Engineer: The target is ethyl tert-butyl ether degradation protein EthD from Microbacteriaceae: MNAGVPTGEVIIAFLNAVEGKEDEFNQWYTEQHLPEVVRLDGILAARRYALPAALRGHLPYSYATIYEIEGSAAEAMQRIHTAEYESHSDALDVSSMLMSPFEPFGVAVLPR

The starting binder is a nanobody: QVQLQESGGGLVQAGGSLRLSCAASGTIDYIFSSGWYRQAPGKEREFVAAIIVGGRTNYADSVKGRFTISRDNAKNTVYLQMNSLKPEDTAVYYCAVSLVLSFLEENFAYWGQGTQVTVSS

Co-folded model of the target and the binder:
Amino acid sequence: MNAGVPTGEVIIAFLNAVEGKEDEFNQWYTEQHLPEVVRLDGILAARRYALPAALRGHLPYSYATIYEIEGSAAEAMQRIHTAEYESHSDALDVSSMLMSPFEPFGVAVLPR
Amino acid sequence: QVQLQESGGGLVQAGGSLRLSCAASGTIDYIFSSGWYRQAPGKEREFVAAIIVGGRTNYADSVKGRFTISRDNAKNTVYLQMNSLKPEDTAVYYCAVSLVLSFLEENFAYWGQGTQVTVSS
């Protein structure tokens, strides 16, 4: 059993906060935005990642989110961006945002 | 494969308006971002405007308030409404699309042939 390893399609997002709004971005995104997103059809889970502090500035983004998808990640990405949300923030830097669906490539490789 | 067909360019007097259109065909199910770039003679190509699925937009500072990008999903067509045109807006305008959700030029994989816009004094 490979519990905890995604077996379907995923969406990977790469994100930055607007300069000077990092605390606002992280609080809104974690506490308000993602809880709304995971209620959309086909979204099984979302997990945030931050670039380690020592590496910030060496890549064009500081944060990532991996969404586990049931069904088509392309369709789920459409739903994420067309849904009506109750919470909103200006702290996400949309100009640098990158999101893409990814499909499974091979089977999960586990220790043992 | 995606093919893009621009239309709507031409000659217009300063202060006038034009509406550019860009129709997409082919494998269009993965178009998440659409945009317009322009290139004047002797200058580098520059960003003008972009729109992602869901309707969020981004504009170059030089065109904010004068240009509006929009998309008709049923026709798979993106538009650029250009108002209050200035001679400095004279350029070849290129439509481009991305198969990922991004506003960054390096992620725009498909480009049209370009349409000339000329704004006379």
């Amino acid at each position: 059993m490979n519990a905890g390893v995604p077996t379907g399609e995923v969406i990977i997002a790469f994100l930055n906060a607007v300069e000077g709004k990092e605390d606002e971005f992280n609080q809104w995104y974690t506490e308000q935005h993602l809880p709304e997103v995971v209620r959309l059809d086909g979204i099984l889970a979302a997990r945030r990642y931050a670039l380690p502090a020592a590496l910030r500035g060496h890549l064009p983004y500081s944060y990532a989110t991996i969404y586990e998808i049931e069904g088509s990640a392309a369709e789920a990405m459409q739903r994420i961006h067309t849904a009506e949300y109750e919470s909103h923030s200006d702290a996400l830097d949309v100009s640098s945002m990158l999101m893409s669906p990814f499909e499974p490539f091979g089977v999960a490789v586990l220790p043992r | 494969q995606v093919q893009l067909q621009e239309s709507g360019g031409g000659l217009v007097q300063a202060g006038g308006s034009l509406r550019l259109s860009c129709a997409a065909s082919g494998t269009i199910d993965y178009i998440f971002s659409s945009g317009w770039y322009r290139q004047a003679p002797g200058k580098e190509r520059e960003f003008v405007a972009a729109i992602i699925v869901g309707g969020r937009t981004n504009y170059a500072d030089s065109v904010k308030g004068r240009f509006t990008i929009s998309r008709d999903n049923a026709k798979n067509t993106v538009y650029l409404q250009m108002n209050s045109l200035k001679p400095e807006d004279t350029a070849v305008y290129y439509c481009a699309v991305s198969l990922v959700l991004s506003f960054l030029e390096e992620n725009f994989a498909y480009w049209g042939q370009g349409t000339q816009v000329t704004v006379s004094s």

How does it sit?

Analyst: Every structure and binding outcome here is computed, not measured. Numbering each chain sequentially, CDR1's Y30 and F32 meet target A74, with F32 also covering M77 and Q78. CDR2's V53 and R56 touch target H81 and V94, respectively. CDR3's V100, L101 and F103 lie along target V94 to S100.

Engineer: Do G to N at position 54 and L to D at position 101 make it stickier? G54 grazes target H81 and T82. L101 contacts target H81, M97 and M99, with a backbone hydrogen bond to M99.

Analyst: No, it is predicted to be far less sticky, with no reliable pose. Burying a charge among methionines may hurt, though neither mutation is isolated.

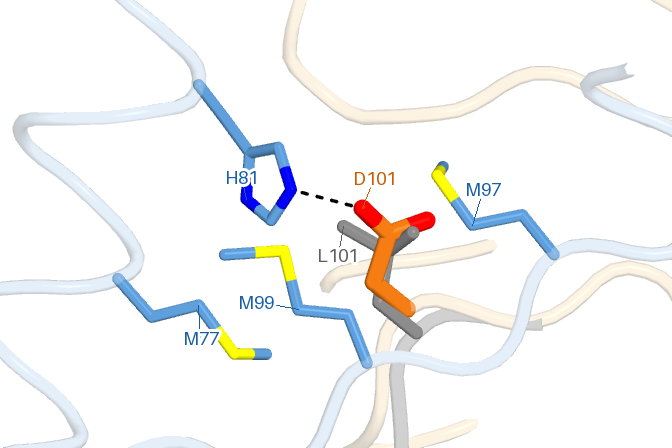
L to D at position 101, old side chain gray and new orange, with target M77, H81, M97 and M99 blue. Here and below, any dashes link polar atoms that lie close in one sampled model; the text follows the consensus of the predictions, so the two can differ.

Engineer: How would binding shift with V to I at position 100, which touches target L98 and S100?

Analyst: Predicted binding hardly shifts. Isoleucine meets the same residues, apparently adding little, so valine stays.

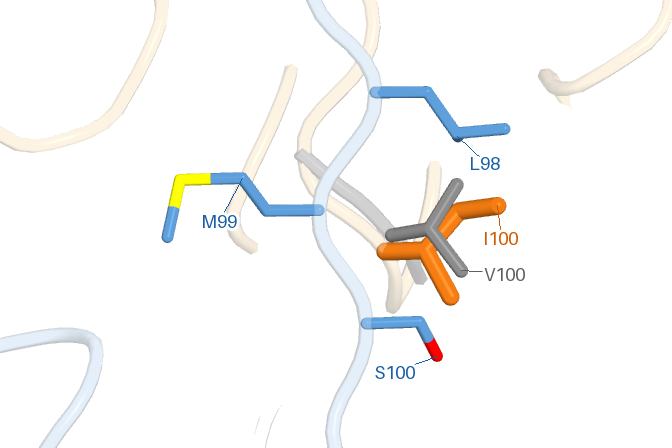
V to I at position 100, beside target L98, M99 and S100.

Engineer: Take G to N at position 54, N to H at position 58 and L to M at position 101. N58 brushes target S95. True or false: binding changes little.

Analyst: False; modelled binding deteriorates sharply. Without a dependable pose, contacts cannot explain why.

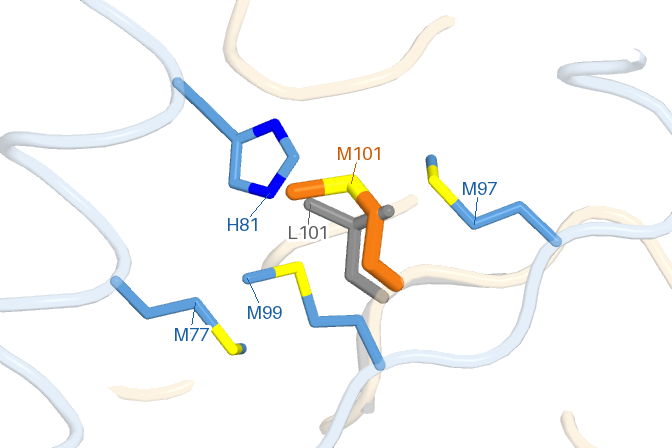
L to M at position 101, beside target H81, M97 and M99.

Engineer: Is it stickier with G to A at position 54 and F to Y at position 103? F103 rests on target V94 and S95.

Analyst: No, far less sticky in the prediction, and its placement is uncertain. The added hydroxyl may fit poorly, or the alanine may be responsible.

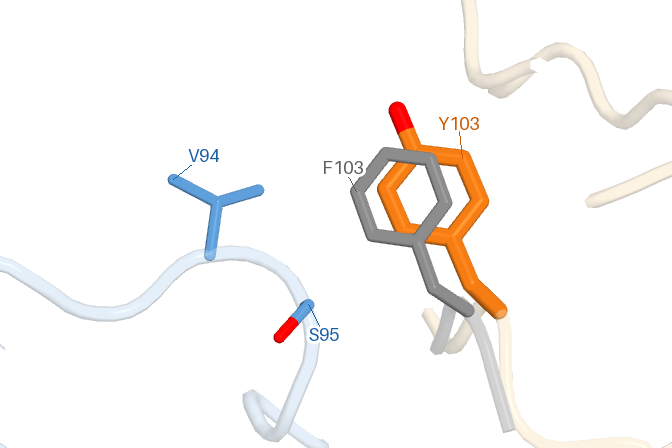
F to Y at position 103, beside target V94 and S95.

Engineer: What happens with S to D at position 102, which skims target M97 and L98?

Analyst: Predicted binding weakens greatly, leaving no trustworthy pose. A carboxylate probably suits these nonpolar neighbours badly.

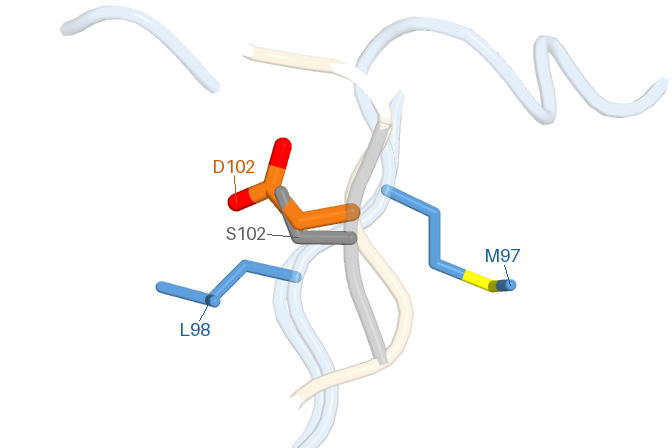
S to D at position 102, beside target M97 and L98.

Engineer: Consider G to S at position 54, R to Y at position 56 and S to T at position 102. R56 contacts target V94. True or false: little changes.

Analyst: False; computed binding improves, making this the reference, the design that subsequent trials build on and are compared with. S54 settles against target H81, Y56 covers target V94, and T102 keeps its light contacts, though L101 stops packing against target M99. The ring may suit valine better than arginine does, but no mutation earns sole credit.

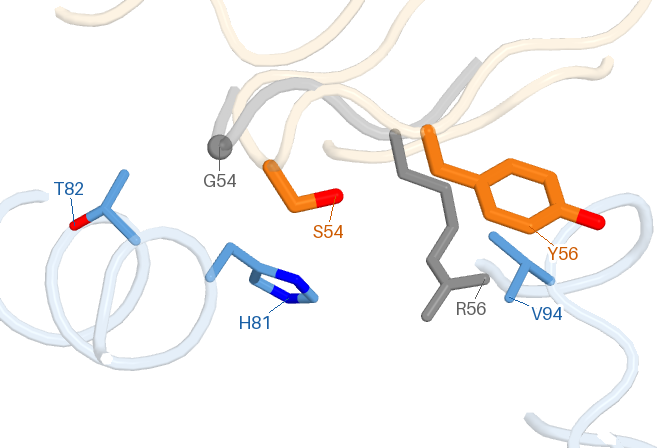
R to Y at position 56 and G to S at position 54, beside target H81, T82 and V94.

Engineer: Do F to I at position 32, V to S at position 53 and F to N at position 103 make it stickier? Together, the old residues cover target A74, M77, Q78, H81, V94 and S95.

Analyst: No, it is expected to be much less sticky. No convincing pose emerges, plausibly because three hydrophobic side chains shrink at once.

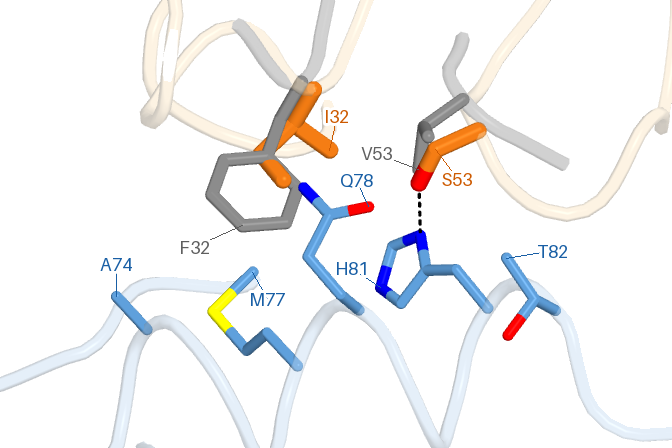
F to I at position 32 and V to S at position 53, beside target A74, M77, Q78 and H81.

Engineer: How would binding respond to F to L at position 32 and Y to N at position 56? Those rings touch the target's M77 helix and V94, respectively.

Analyst: It is predicted to weaken severely. The pose is unresolved, but losing broad aromatic surfaces may be why.

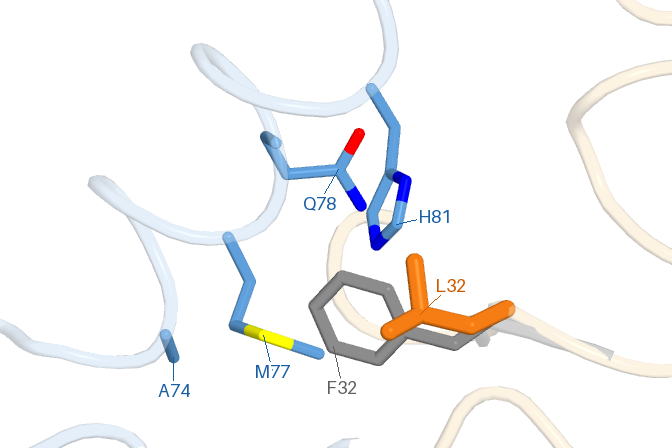
F to L at position 32, beside target A74, M77 and Q78.

Engineer: True or false: N to L at position 58 and L to N at position 104 change little. N58 grazes target S95; L104 has no lasting contact.

Analyst: False; predicted binding improves, and both enter the reference. L58 presses against target S95 and N104 stays unengaged, while V100 loses its packing against target L98. Leucine's fuller contact may help, though the trial cannot separate the pair.

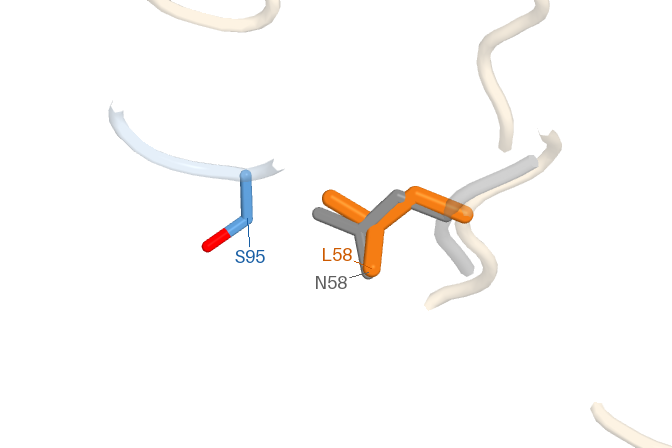
N to L at position 58, beside target S95.

Engineer: Is it stickier with Y to D at position 30, S to D at position 54 and Y to T at position 56? Y30 now covers target A74, E75 and Q78; the others meet target H81 and V94.

Analyst: No, far less sticky as modelled. D30 disengages and T56 only grazes target V94, although D54 keeps target H81 and V100 regains target L98. Lost rings and repulsion from target E75 could both contribute.

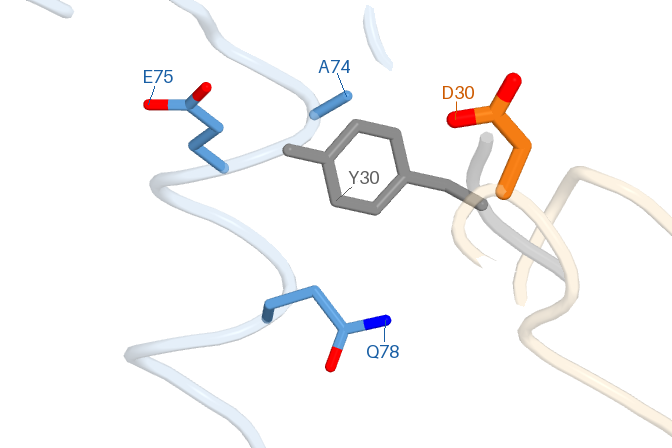
Y to D at position 30, beside target A74, E75 and Q78.

Engineer: How would binding shift with V to Y at position 53 and F to H at position 103? V53 touches target H81; F103 touches target V94 and S95.

Analyst: Computed binding weakens greatly, with no credible pose. Crowding at 53 or added polarity at 103 might explain it.

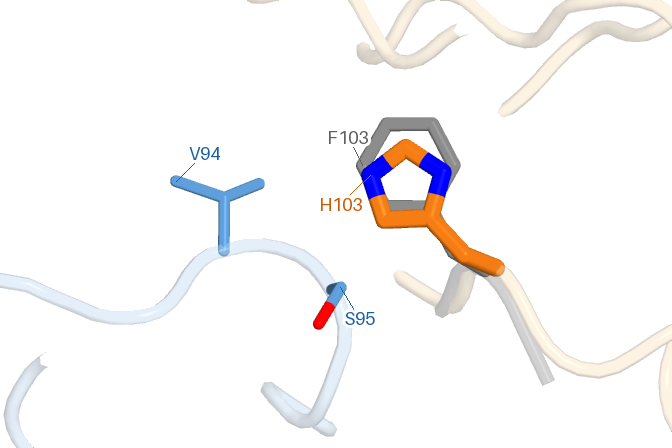
F to H at position 103, beside target V94 and S95.

Engineer: True or false: N to L at position 107, which just reaches target L98, makes little difference.

Analyst: False; predicted binding improves, and L107 joins the reference. It nestles against target L98, so this lone mutation probably gains through hydrophobic packing.

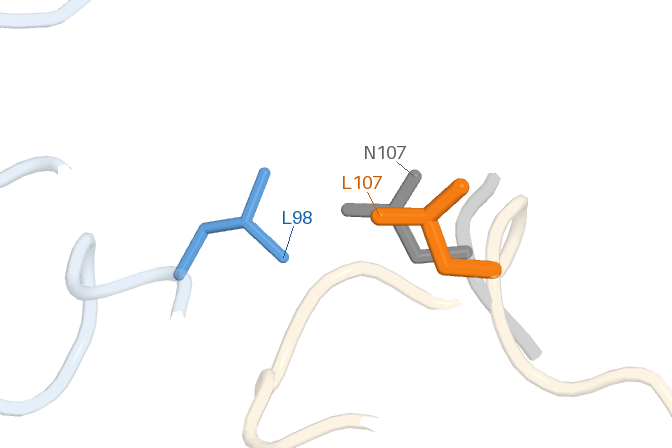
N to L at position 107, beside target L98.

Engineer: Do S to T at position 34 and E to R at position 106 make it stickier? Neither old residue consistently touches the target.

Analyst: No, about equally sticky by prediction. The replacements make no stable contact either, which probably explains it. The reference stands.

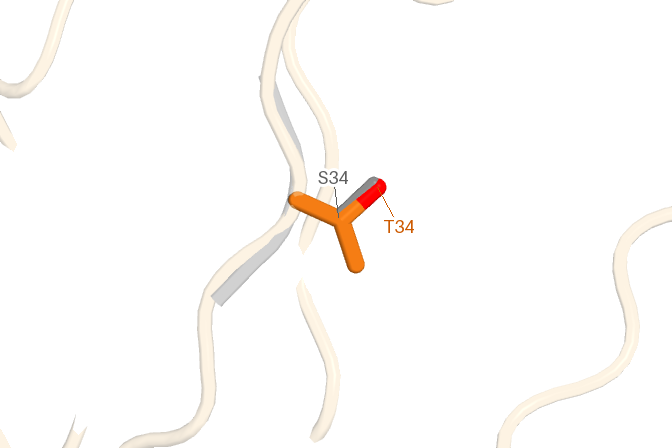
S to T at position 34, with no target residue close enough to draw.

Engineer: What follows from Y to L at position 30, Y to S at position 56 and V to I at position 100? The tyrosines cover the target's A74 helix and V94; V100 meets target S100.

Analyst: Modelled binding weakens sharply. L30 and S56 merely brush target A74 and V94, while I100 contacts target L98 and S100. Since isoleucine alone is neutral in the earlier trial, the lost tyrosines are likelier causes.

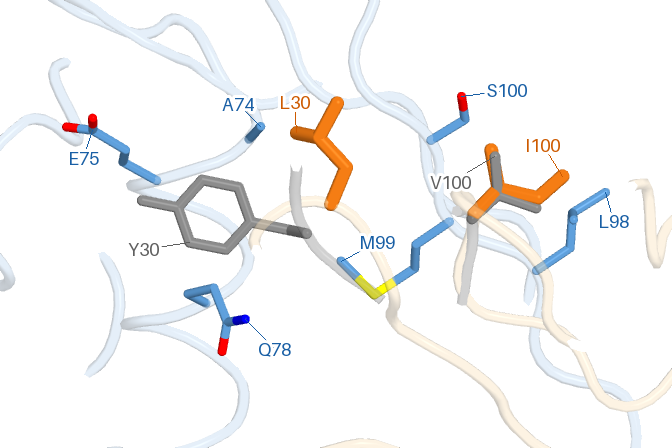
V to I at position 100 and Y to L at position 30, beside target A74, E75, Q78, L98 and S100.

Engineer: True or false: F to S at position 32 and T to S at position 102 change little. F32 covers target A74, M77 and Q78; T102 skims target M97 and L98.

Analyst: False; predicted binding deteriorates greatly. S32 only grazes target M77 and Q78, and Y30 loses its packing against target E75 and Q78. S102 keeps the light contacts, suggesting the missing ring matters more.

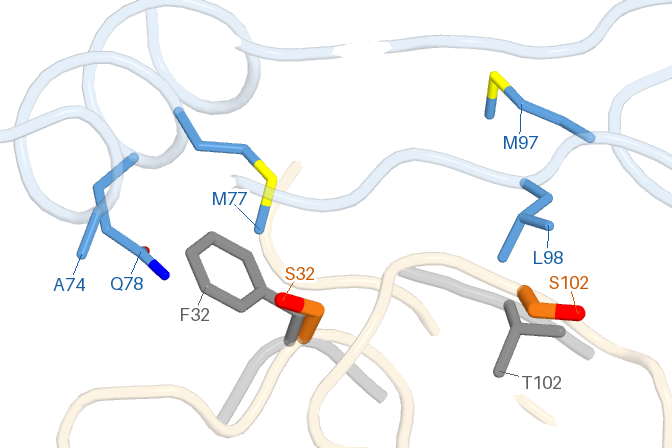
F to S at position 32 and T to S at position 102, beside target M77, Q78, M97 and L98.

Engineer: Is it stickier with L to G at position 101 and L to A at position 107? L101 contacts target H81 and M97 and bonds to M99; L107 meets target L98.

Analyst: No, it is computed to be far less sticky. G101 retains only the backbone bond, and A107 disengages. F32 trades target A74 and Q78 for H81, while target Q78 passes from binder Y30 to V53. The bond apparently cannot make up for lost packing.

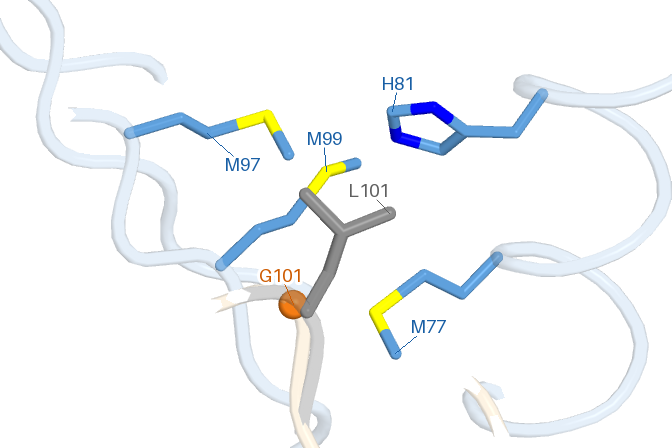
L to G at position 101, beside target H81, M97 and M99.

Engineer: How would binding move with F to M at position 32 and Y to V at position 56? F32 touches target A74, M77 and Q78; Y56 touches target V94.

Analyst: It is predicted to weaken greatly. M32 holds only target M77, and Y30 slips from target E75 and Q78, although V56 keeps target V94 and L101 regains packing against target M99. Hydrophobicity alone seems a poor substitute for the rings' shape.

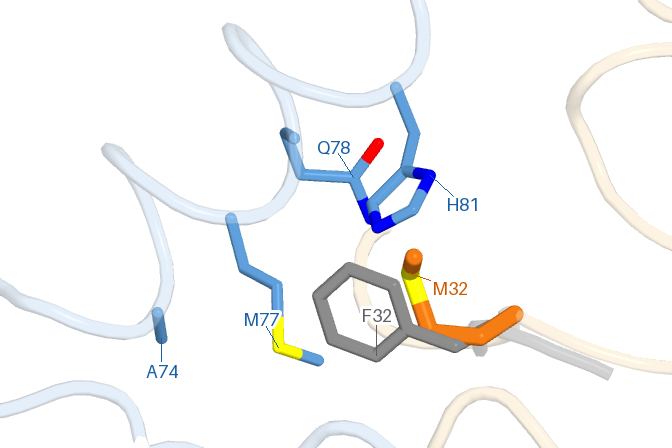
F to M at position 32, beside target A74, M77 and Q78.

Engineer: Which design comes out best?

Analyst: The one carrying S54, Y56, L58, T102, N104 and L107, with a confidently modelled interface and far better predicted binding than the start: QVQLQESGGGLVQAGGSLRLSCAASGTIDYIFSSGWYRQAPGKEREFVAAIIVSGYTLYADSVKGRFTISRDNAKNTVYLQMNSLKPEDTAVYYCAVSLVLTFNEELFAYWGQGTQVTVSS

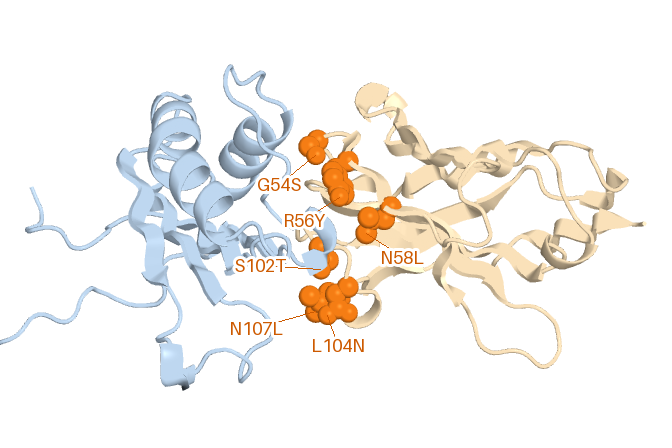
The final complex, target pale blue and binder pale orange, with side chains that differ from the start as orange spheres.

Engineer: What does this target want from a binder?

Analyst: The predictions favor broad, mostly nonpolar packing. That means aromatics at binder positions 30 and 32 against the target's A74 to Q78 helix, and at 56 and 103 around target V94. Compact V53 and S54 meet target H81, and valine or isoleucine at 100 meets target S100. Leucines serve at 58 against target S95, at 101 against target H81 and M97 while bonding to M99's backbone, and at 107 against target L98, the only gain traced to a single mutation.

They disfavor aspartate at binder position 102. On the less direct evidence of combined mutations, they also argue against replacing the four rings or making position 101 tiny or charged.